Nanobody replacements at a helical surface of an Oceanospirillum cyclase

The surface covered by this nanobody was a largely helical stretch of a cyclase from Oceanospirillum, together with an adjoining loop and the edge of a strand. It mixed hydrophobic side chains with charged ones. Every structure and binding outcome described here was computed, not measured.

Target sequence, possibly a single domain of the protein: MAMFVVNHKVNDFSTWKLVYDAHQATRNKFGIHDHFVIQSENDPNDVTIIGEGTEQHLRAFLASDELLNAMHSAGVIGEPKVIVGEDCL

Starting nanobody: DVQLVESGGGVVQPGGSLRLSCVASGYAISSLIVGWYRQAPGKEREKVAHIDPYGNTEYADSAKGRFTISRDESKNTVYLQMNSLRPEDTAAYYCRARRELSLEEYWGQGTLVTVSS

Predicted structure:
């Protein structure tokens, strides 16, 4: 299992969250499981998502049009920052 | 900027084959998600296939078993080998490139494929 951390800005958190939640079925289809959705204390539109999946599932999801289209629809702006790795605890 | 130039389209009879090429400049093709999309008249653009930086491929159901996406890093080129072509494969075919999780998409001009007897 690999862990991922994704950080990006959004136009509006409430709108983003509705789209994000509506796409849970798509994440499940790819074998992707979110653990946390975090808003920055100083900017409610600076959003971080932490989750996991197999490395193969994460690569397929990250390359998918489903995710790209979801990011456009959700109002993601700028270029996301992504870390993929292991939980070392 | 990534620039993409497609080639290889043409007119072919049903059952025939074509190989499409997408030559990239500006970035190494091996670091991009590169896909082929098509749009028939009066229809929405649809994915045909893609290849990611790790070499993993994905195909639309309509392409599985007939089409093969591949890349040649030395020529900075992605290919779509299309076999057993059918009239419903008639469309403009477009190459698209992007980085993982990037909202920036780069598209070629398209190449026309016509399958008719």

Residues are numbered sequentially along each chain, without an antibody numbering scheme. Each mutant was made from the best design so far, initially the starting nanobody, and compared with it.

The first mutant combined E100D and L103W in the binder's CDR3. E100 had only grazed target R59 and L62, while L103 lay against target M71, H72 and V76. The pair was predicted to destabilize the complex and was dropped. D100 packed against L62 and W103 added target L68, but binder Y37, H50 and E105 lost their packing. The bulky indole may have shifted the nanobody, though neither replacement was tested alone.

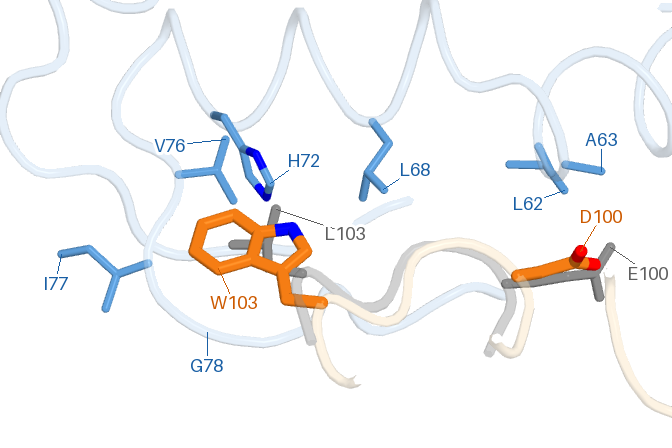
L103W and E100D near target L62, L68, H72 and V76, with old side chains gray, new ones orange and target residues blue. These views use one predicted model apiece and draw its polar contacts as dashes; the description keeps to bonds found in a majority of the models.

L101M and E105S came next, also in CDR3. L101 had rested on target L62, M71, P80 and V82, and E105 had packed against target L68 and hydrogen-bonded to H72. The modelled interface was essentially unchanged, so neither was kept. M101 additionally reached target V6 and L67, whereas S105 hardly met L68. A gain at one position may have offset a loss at the other.

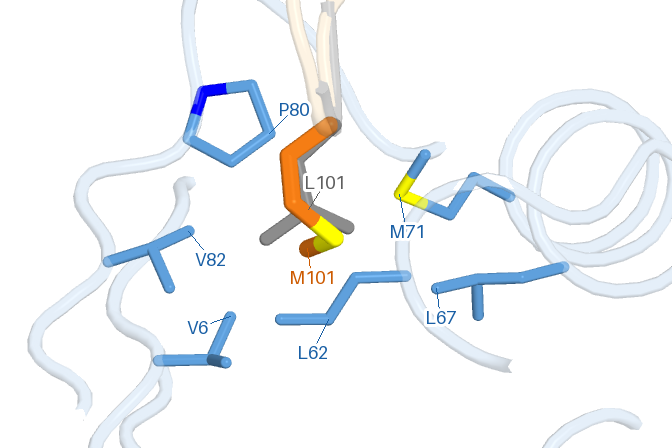
L101M among target V6, L62, L67, M71, P80 and V82.

H50F replaced a CDR2 histidine that sat against target A63. It was predicted to destabilize the complex severely and was discarded. No reliable binding arrangement emerged, leaving no contacts to inspect. The histidine's smaller size or polar nitrogens may have mattered.

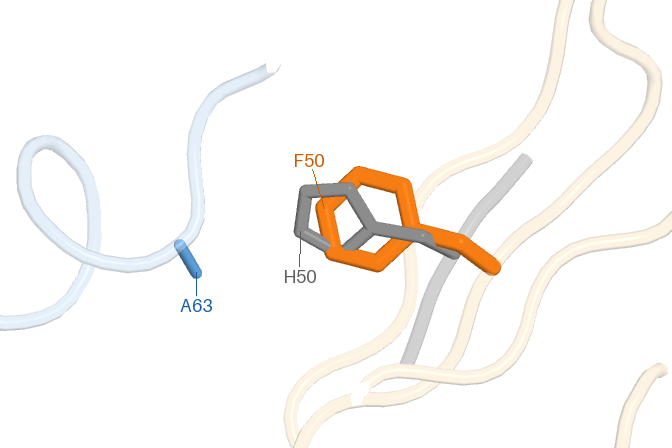
H50F beside target A63.

In CDR1, I33T changed another residue that touched target A63. The modelled interface deteriorated sharply, and the starting design remained the best design so far. Again the nanobody could not be placed with confidence. Threonine puts a hydroxyl on a branched side chain, which plausibly suited the methyl group of A63 poorly.

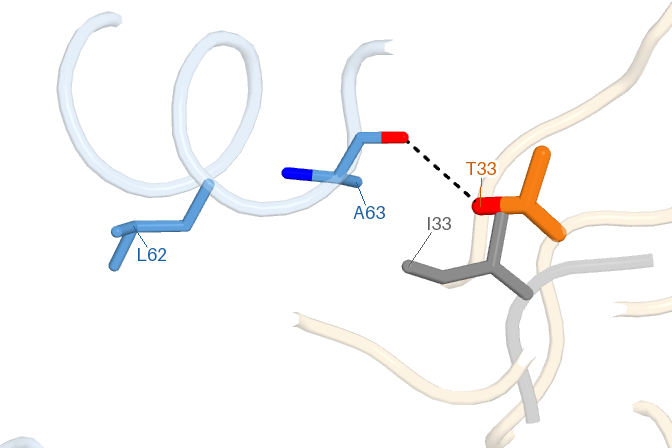
I33T near target L62 and A63.

L101I altered the branching of the leucine that contacted target L62, M71, P80 and V82. Predicted stability stayed about level, and the replacement was not adopted. I101 kept L62, P80 and V82 but lost M71, suggesting that this particular contact was dispensable.

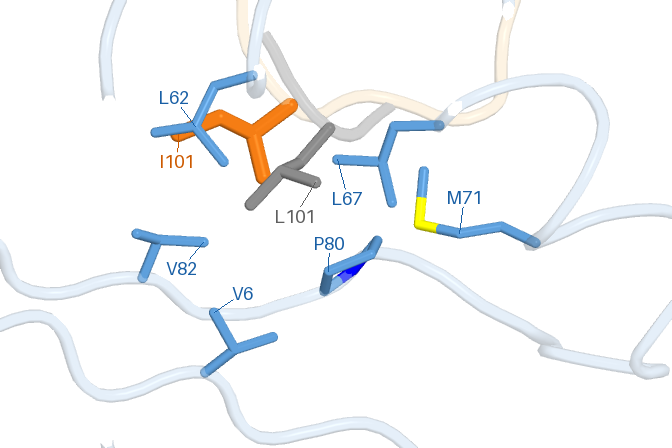
L101I with target L62, M71, P80 and V82.

L101A cut the same leucine, on the same hydrophobic patch, down to a methyl group. This was predicted to stabilize the complex, and the mutant became the best design so far. A101 only brushed the patch, while binder E100 now packed against target L62. A small side chain may have let the loop settle closer than leucine, isoleucine or methionine allowed.

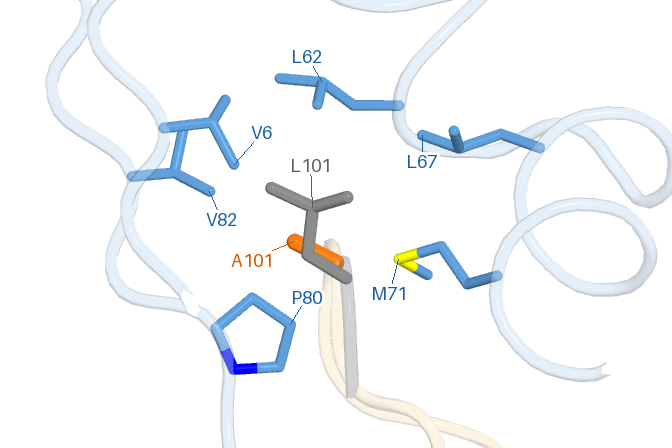
L101A facing target L62, M71, P80 and V82.

The next mutant paired I33V, at the CDR1 contact with target A63, with T57I, at a CDR2 position that had no consistent target contact. The modelled interface improved, and both were carried forward. V33 still touched A63, and I57 stayed clear of the target, so the contacts did not explain the gain or assign it to either replacement. Valine is close to threonine in size, which suggested that the earlier difficulty at 33 was polarity.

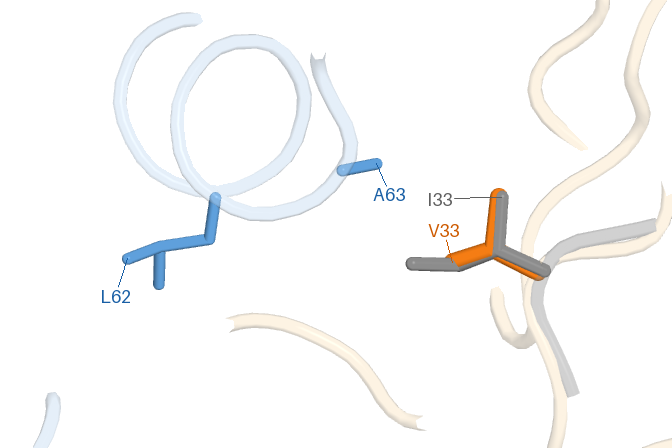
I33V near target L62 and A63.

H50M and A101N were then tried together. H50 had packed against target A63, and A101 by now formed a backbone-to-backbone hydrogen bond with target L62. A large destabilization of the complex was predicted, and both were dropped. M50 had no lasting contact, while N101 kept the backbone bond and pressed against target L62 and V82. Losing the histidine or placing an amide on a hydrophobic patch could each have been costly.

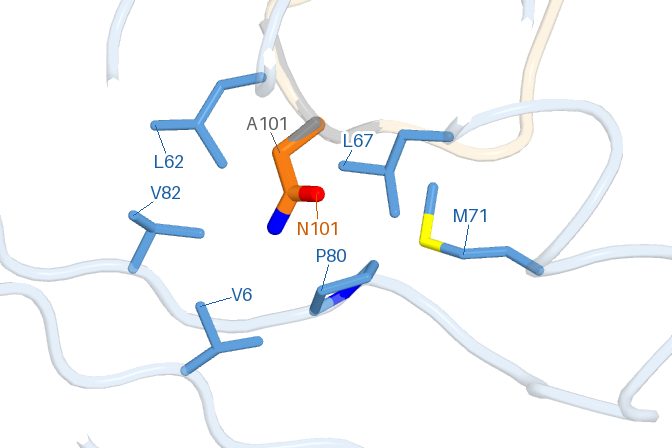
A101N among target L62, M71, P80 and V82.

Another mutant joined Y54F in CDR2 with E100Y in CDR3. Y54 had packed against and hydrogen-bonded to target R59, while E100 now made a salt bridge with R59 and touched target L62. The modelled interface deteriorated, and the pair was set aside. F54 kept only its packing. Y100 lay against R59 and L62 and hydrogen-bonded to the R59 backbone, but binder A101 lost its backbone bond. The lost polar interactions might have been responsible, though this mutant could not separate the replacements.

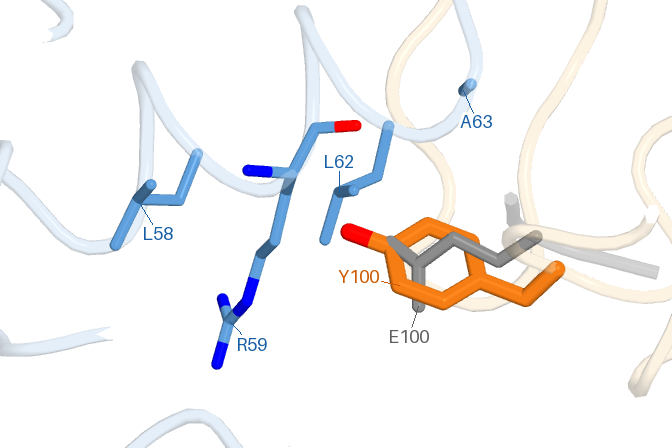
E100Y beside target L58, R59, L62 and A63.

R98V and E104K changed two charged CDR3 residues. R98 had hydrogen-bonded to the backbone of target A63 and lain along L68, and E104 had sat near the similarly charged target E79. The combination was predicted to destabilize the complex greatly and was not kept. V98 retained only L68, K104 found no stable partner, and binder Y54 and E100 lost their polar links to target R59. Valine cannot replace arginine's side-chain hydrogen bonding, one possible cause, but the charge reversal could also have contributed.

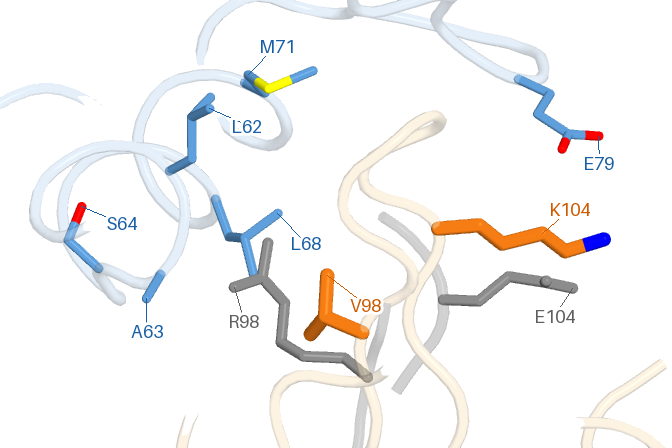
R98V and E104K with target A63, S64, L68 and E79.

E100Y was then made alone, replacing the glutamate that paired with target R59 and touched L62. It was predicted to stabilize the complex and gave a new best design so far. Y100 packed against target R59, L62 and A63. Binder D52 reached A63, and binder Y54 gained target E55 and Q56 while giving up its hydrogen bond to R59. A broad ring on this helix apparently outweighed the salt bridge. The comparison also implicated Y54F in the earlier double mutant's decline.

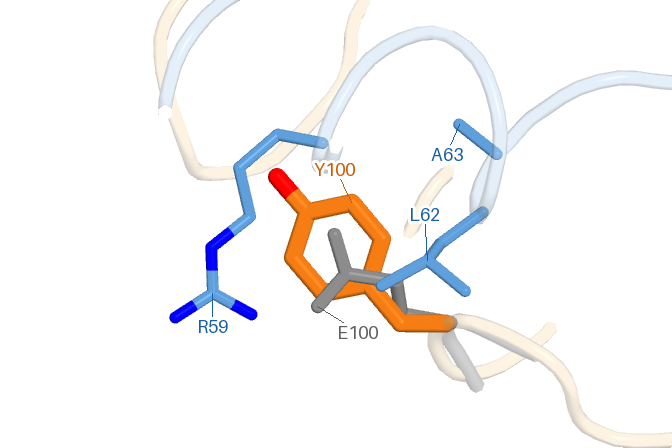
E100Y against target R59, L62 and A63.

E105D shortened the binder glutamate that rested on target L68. The modelled interface deteriorated markedly, and glutamate was retained. D105 scarcely reached L68, and the new packing by binder D52 and Y54 disappeared. With charge unchanged, reach seemed to matter, although the shorter serine had been tolerated alongside L101M in the starting design.

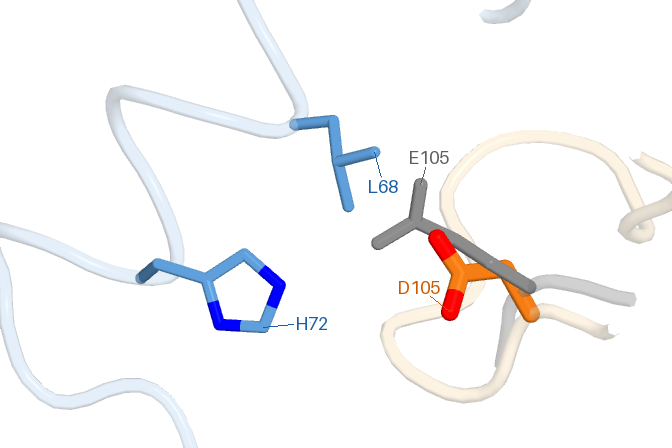
E105D near target L68 and H72.

E104Q neutralized the binder glutamate close to target E79. The replacement was predicted to destabilize the complex and was dropped. Q104 made little contact with E79, and the same D52 and Y54 packing was lost. Relieving a repulsion would ordinarily help, so the local contacts did not account for this result.

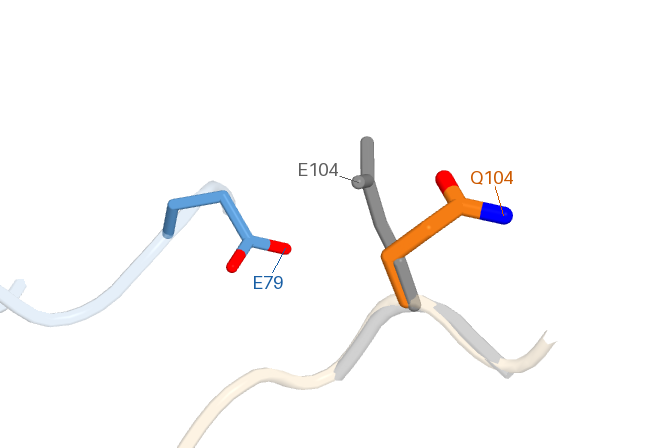
E104Q beside target E79.

R98K and E105H followed. R98 had bonded to the backbone of target A63, and both old residues had packed against target L68. The modelled interface deteriorated greatly, so neither went forward. Both new residues still touched L68, but K98 bonded to the backbone of target L62 instead, and the recent D52 and Y54 contacts were again absent. Lysine may have been a poor stand-in for arginine's flat guanidinium group, though H105 could equally have been responsible.

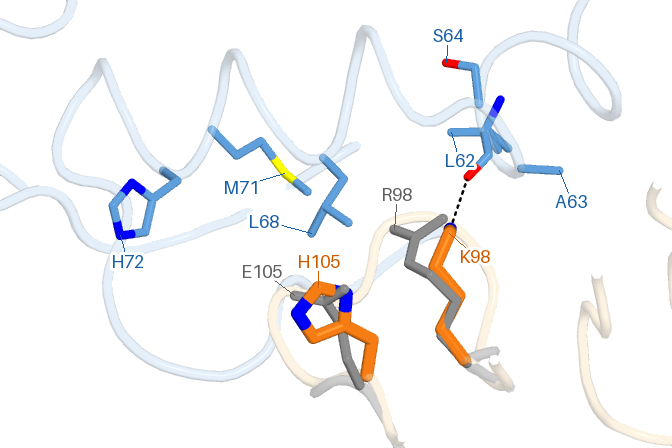
R98K and E105H with target L62, A63, L68 and H72.

A101L restored leucine where the binder's alanine made a backbone hydrogen bond with target L62. It was predicted to destabilize the complex strongly, and alanine stayed. L101 packed against target L62 and V82, but the backbone bond vanished along with the recent D52 and Y54 contacts. This supported the inference that bulk here held the loop away from the helix.

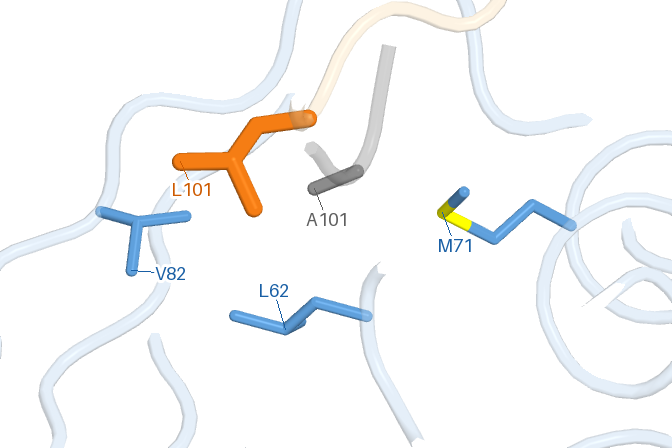
A101L against target L62, M71 and V82.

Y100S removed the binder ring that covered target R59, L62 and A63. The modelled interface deteriorated, and tyrosine was kept. S100 touched only L62, binder H50 and D52 lost A63, and binder Y54 lost target E55. Serine was probably too small to cover the helix and support the neighbouring contacts.

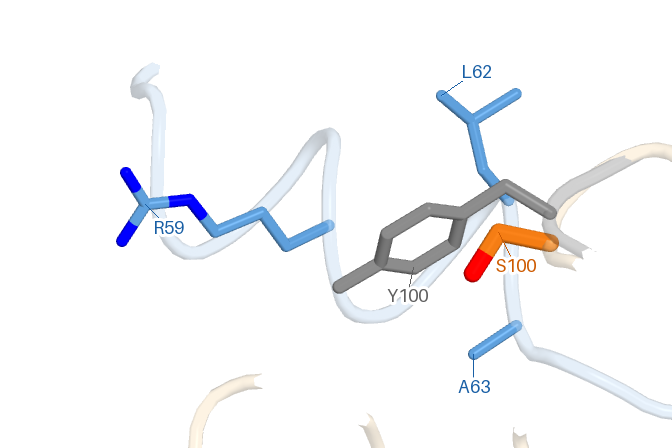
Y100S near target R59, L62 and A63.

Y54E was combined with L103I. Binder Y54 had lain against target E55, Q56 and R59, and binder L103 against target M71, H72, V76 and I77. The pair was predicted to destabilize the complex severely and was discarded. E54 touched only R59, and binder N56 lost its hydrogen bonds to target Q56. I103 kept most of the leucine's partners, added G78 and met H72 through a backbone hydrogen bond instead of packing. Exchanging a ring for an acid near target E55 seemed the likelier cause, but it was not isolated.

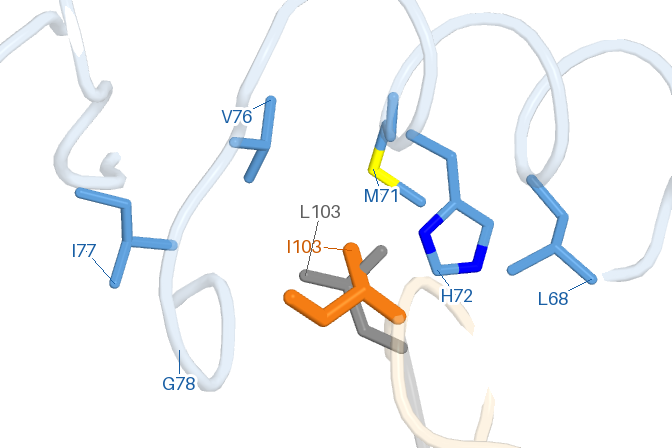
L103I among target M71, H72, V76, I77 and G78.

The best design overall carried I33V, T57I, E100Y and L101A. Its interface was modelled with confidence, and its complex was predicted to be far more stable than the starting one.

Final nanobody: DVQLVESGGGVVQPGGSLRLSCVASGYAISSLVVGWYRQAPGKEREKVAHIDPYGNIEYADSAKGRFTISRDESKNTVYLQMNSLRPEDTAAYYCRARRYASLEEYWGQGTLVTVSS

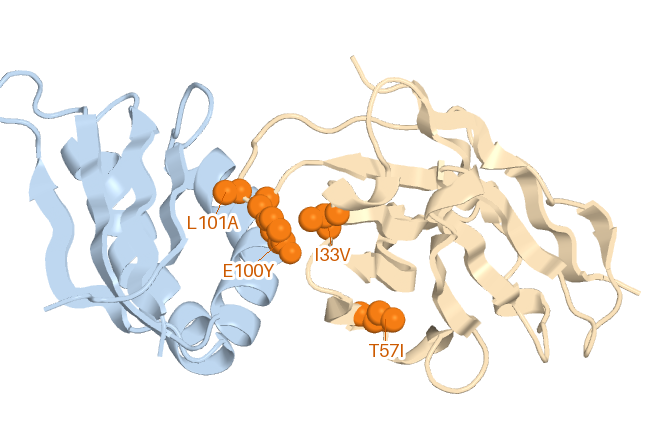
The final complex, with the target pale blue, the binder pale orange and side chains that differ from the start as orange spheres.

For this target, the predictions favored close coverage of the helix around R59, L62 and A63. That meant tyrosine at binder position 100, a small alanine at 101 with its backbone bonded to L62, and histidine at 50 and a nonpolar residue at 33 against A63. They also favored keeping binder Y54 on target E55, Q56 and R59. Binder R98 on the A63 backbone and L103 on target M71, H72, V76 and I77 were best left alone, although both were changed only in double mutants. Binder E105 supplied the reach to target L68. Salt bridges from binder K47 and R96 to target D65, and from binder R99 to target E79, completed the modelled interface but were never tested by replacement.

The predictions argued against bulk at binder position 101, threonine at 33, phenylalanine at 50, serine at 100 and aspartate at 105. They also favored retaining binder E104 despite the neighbouring negative charge of target E79.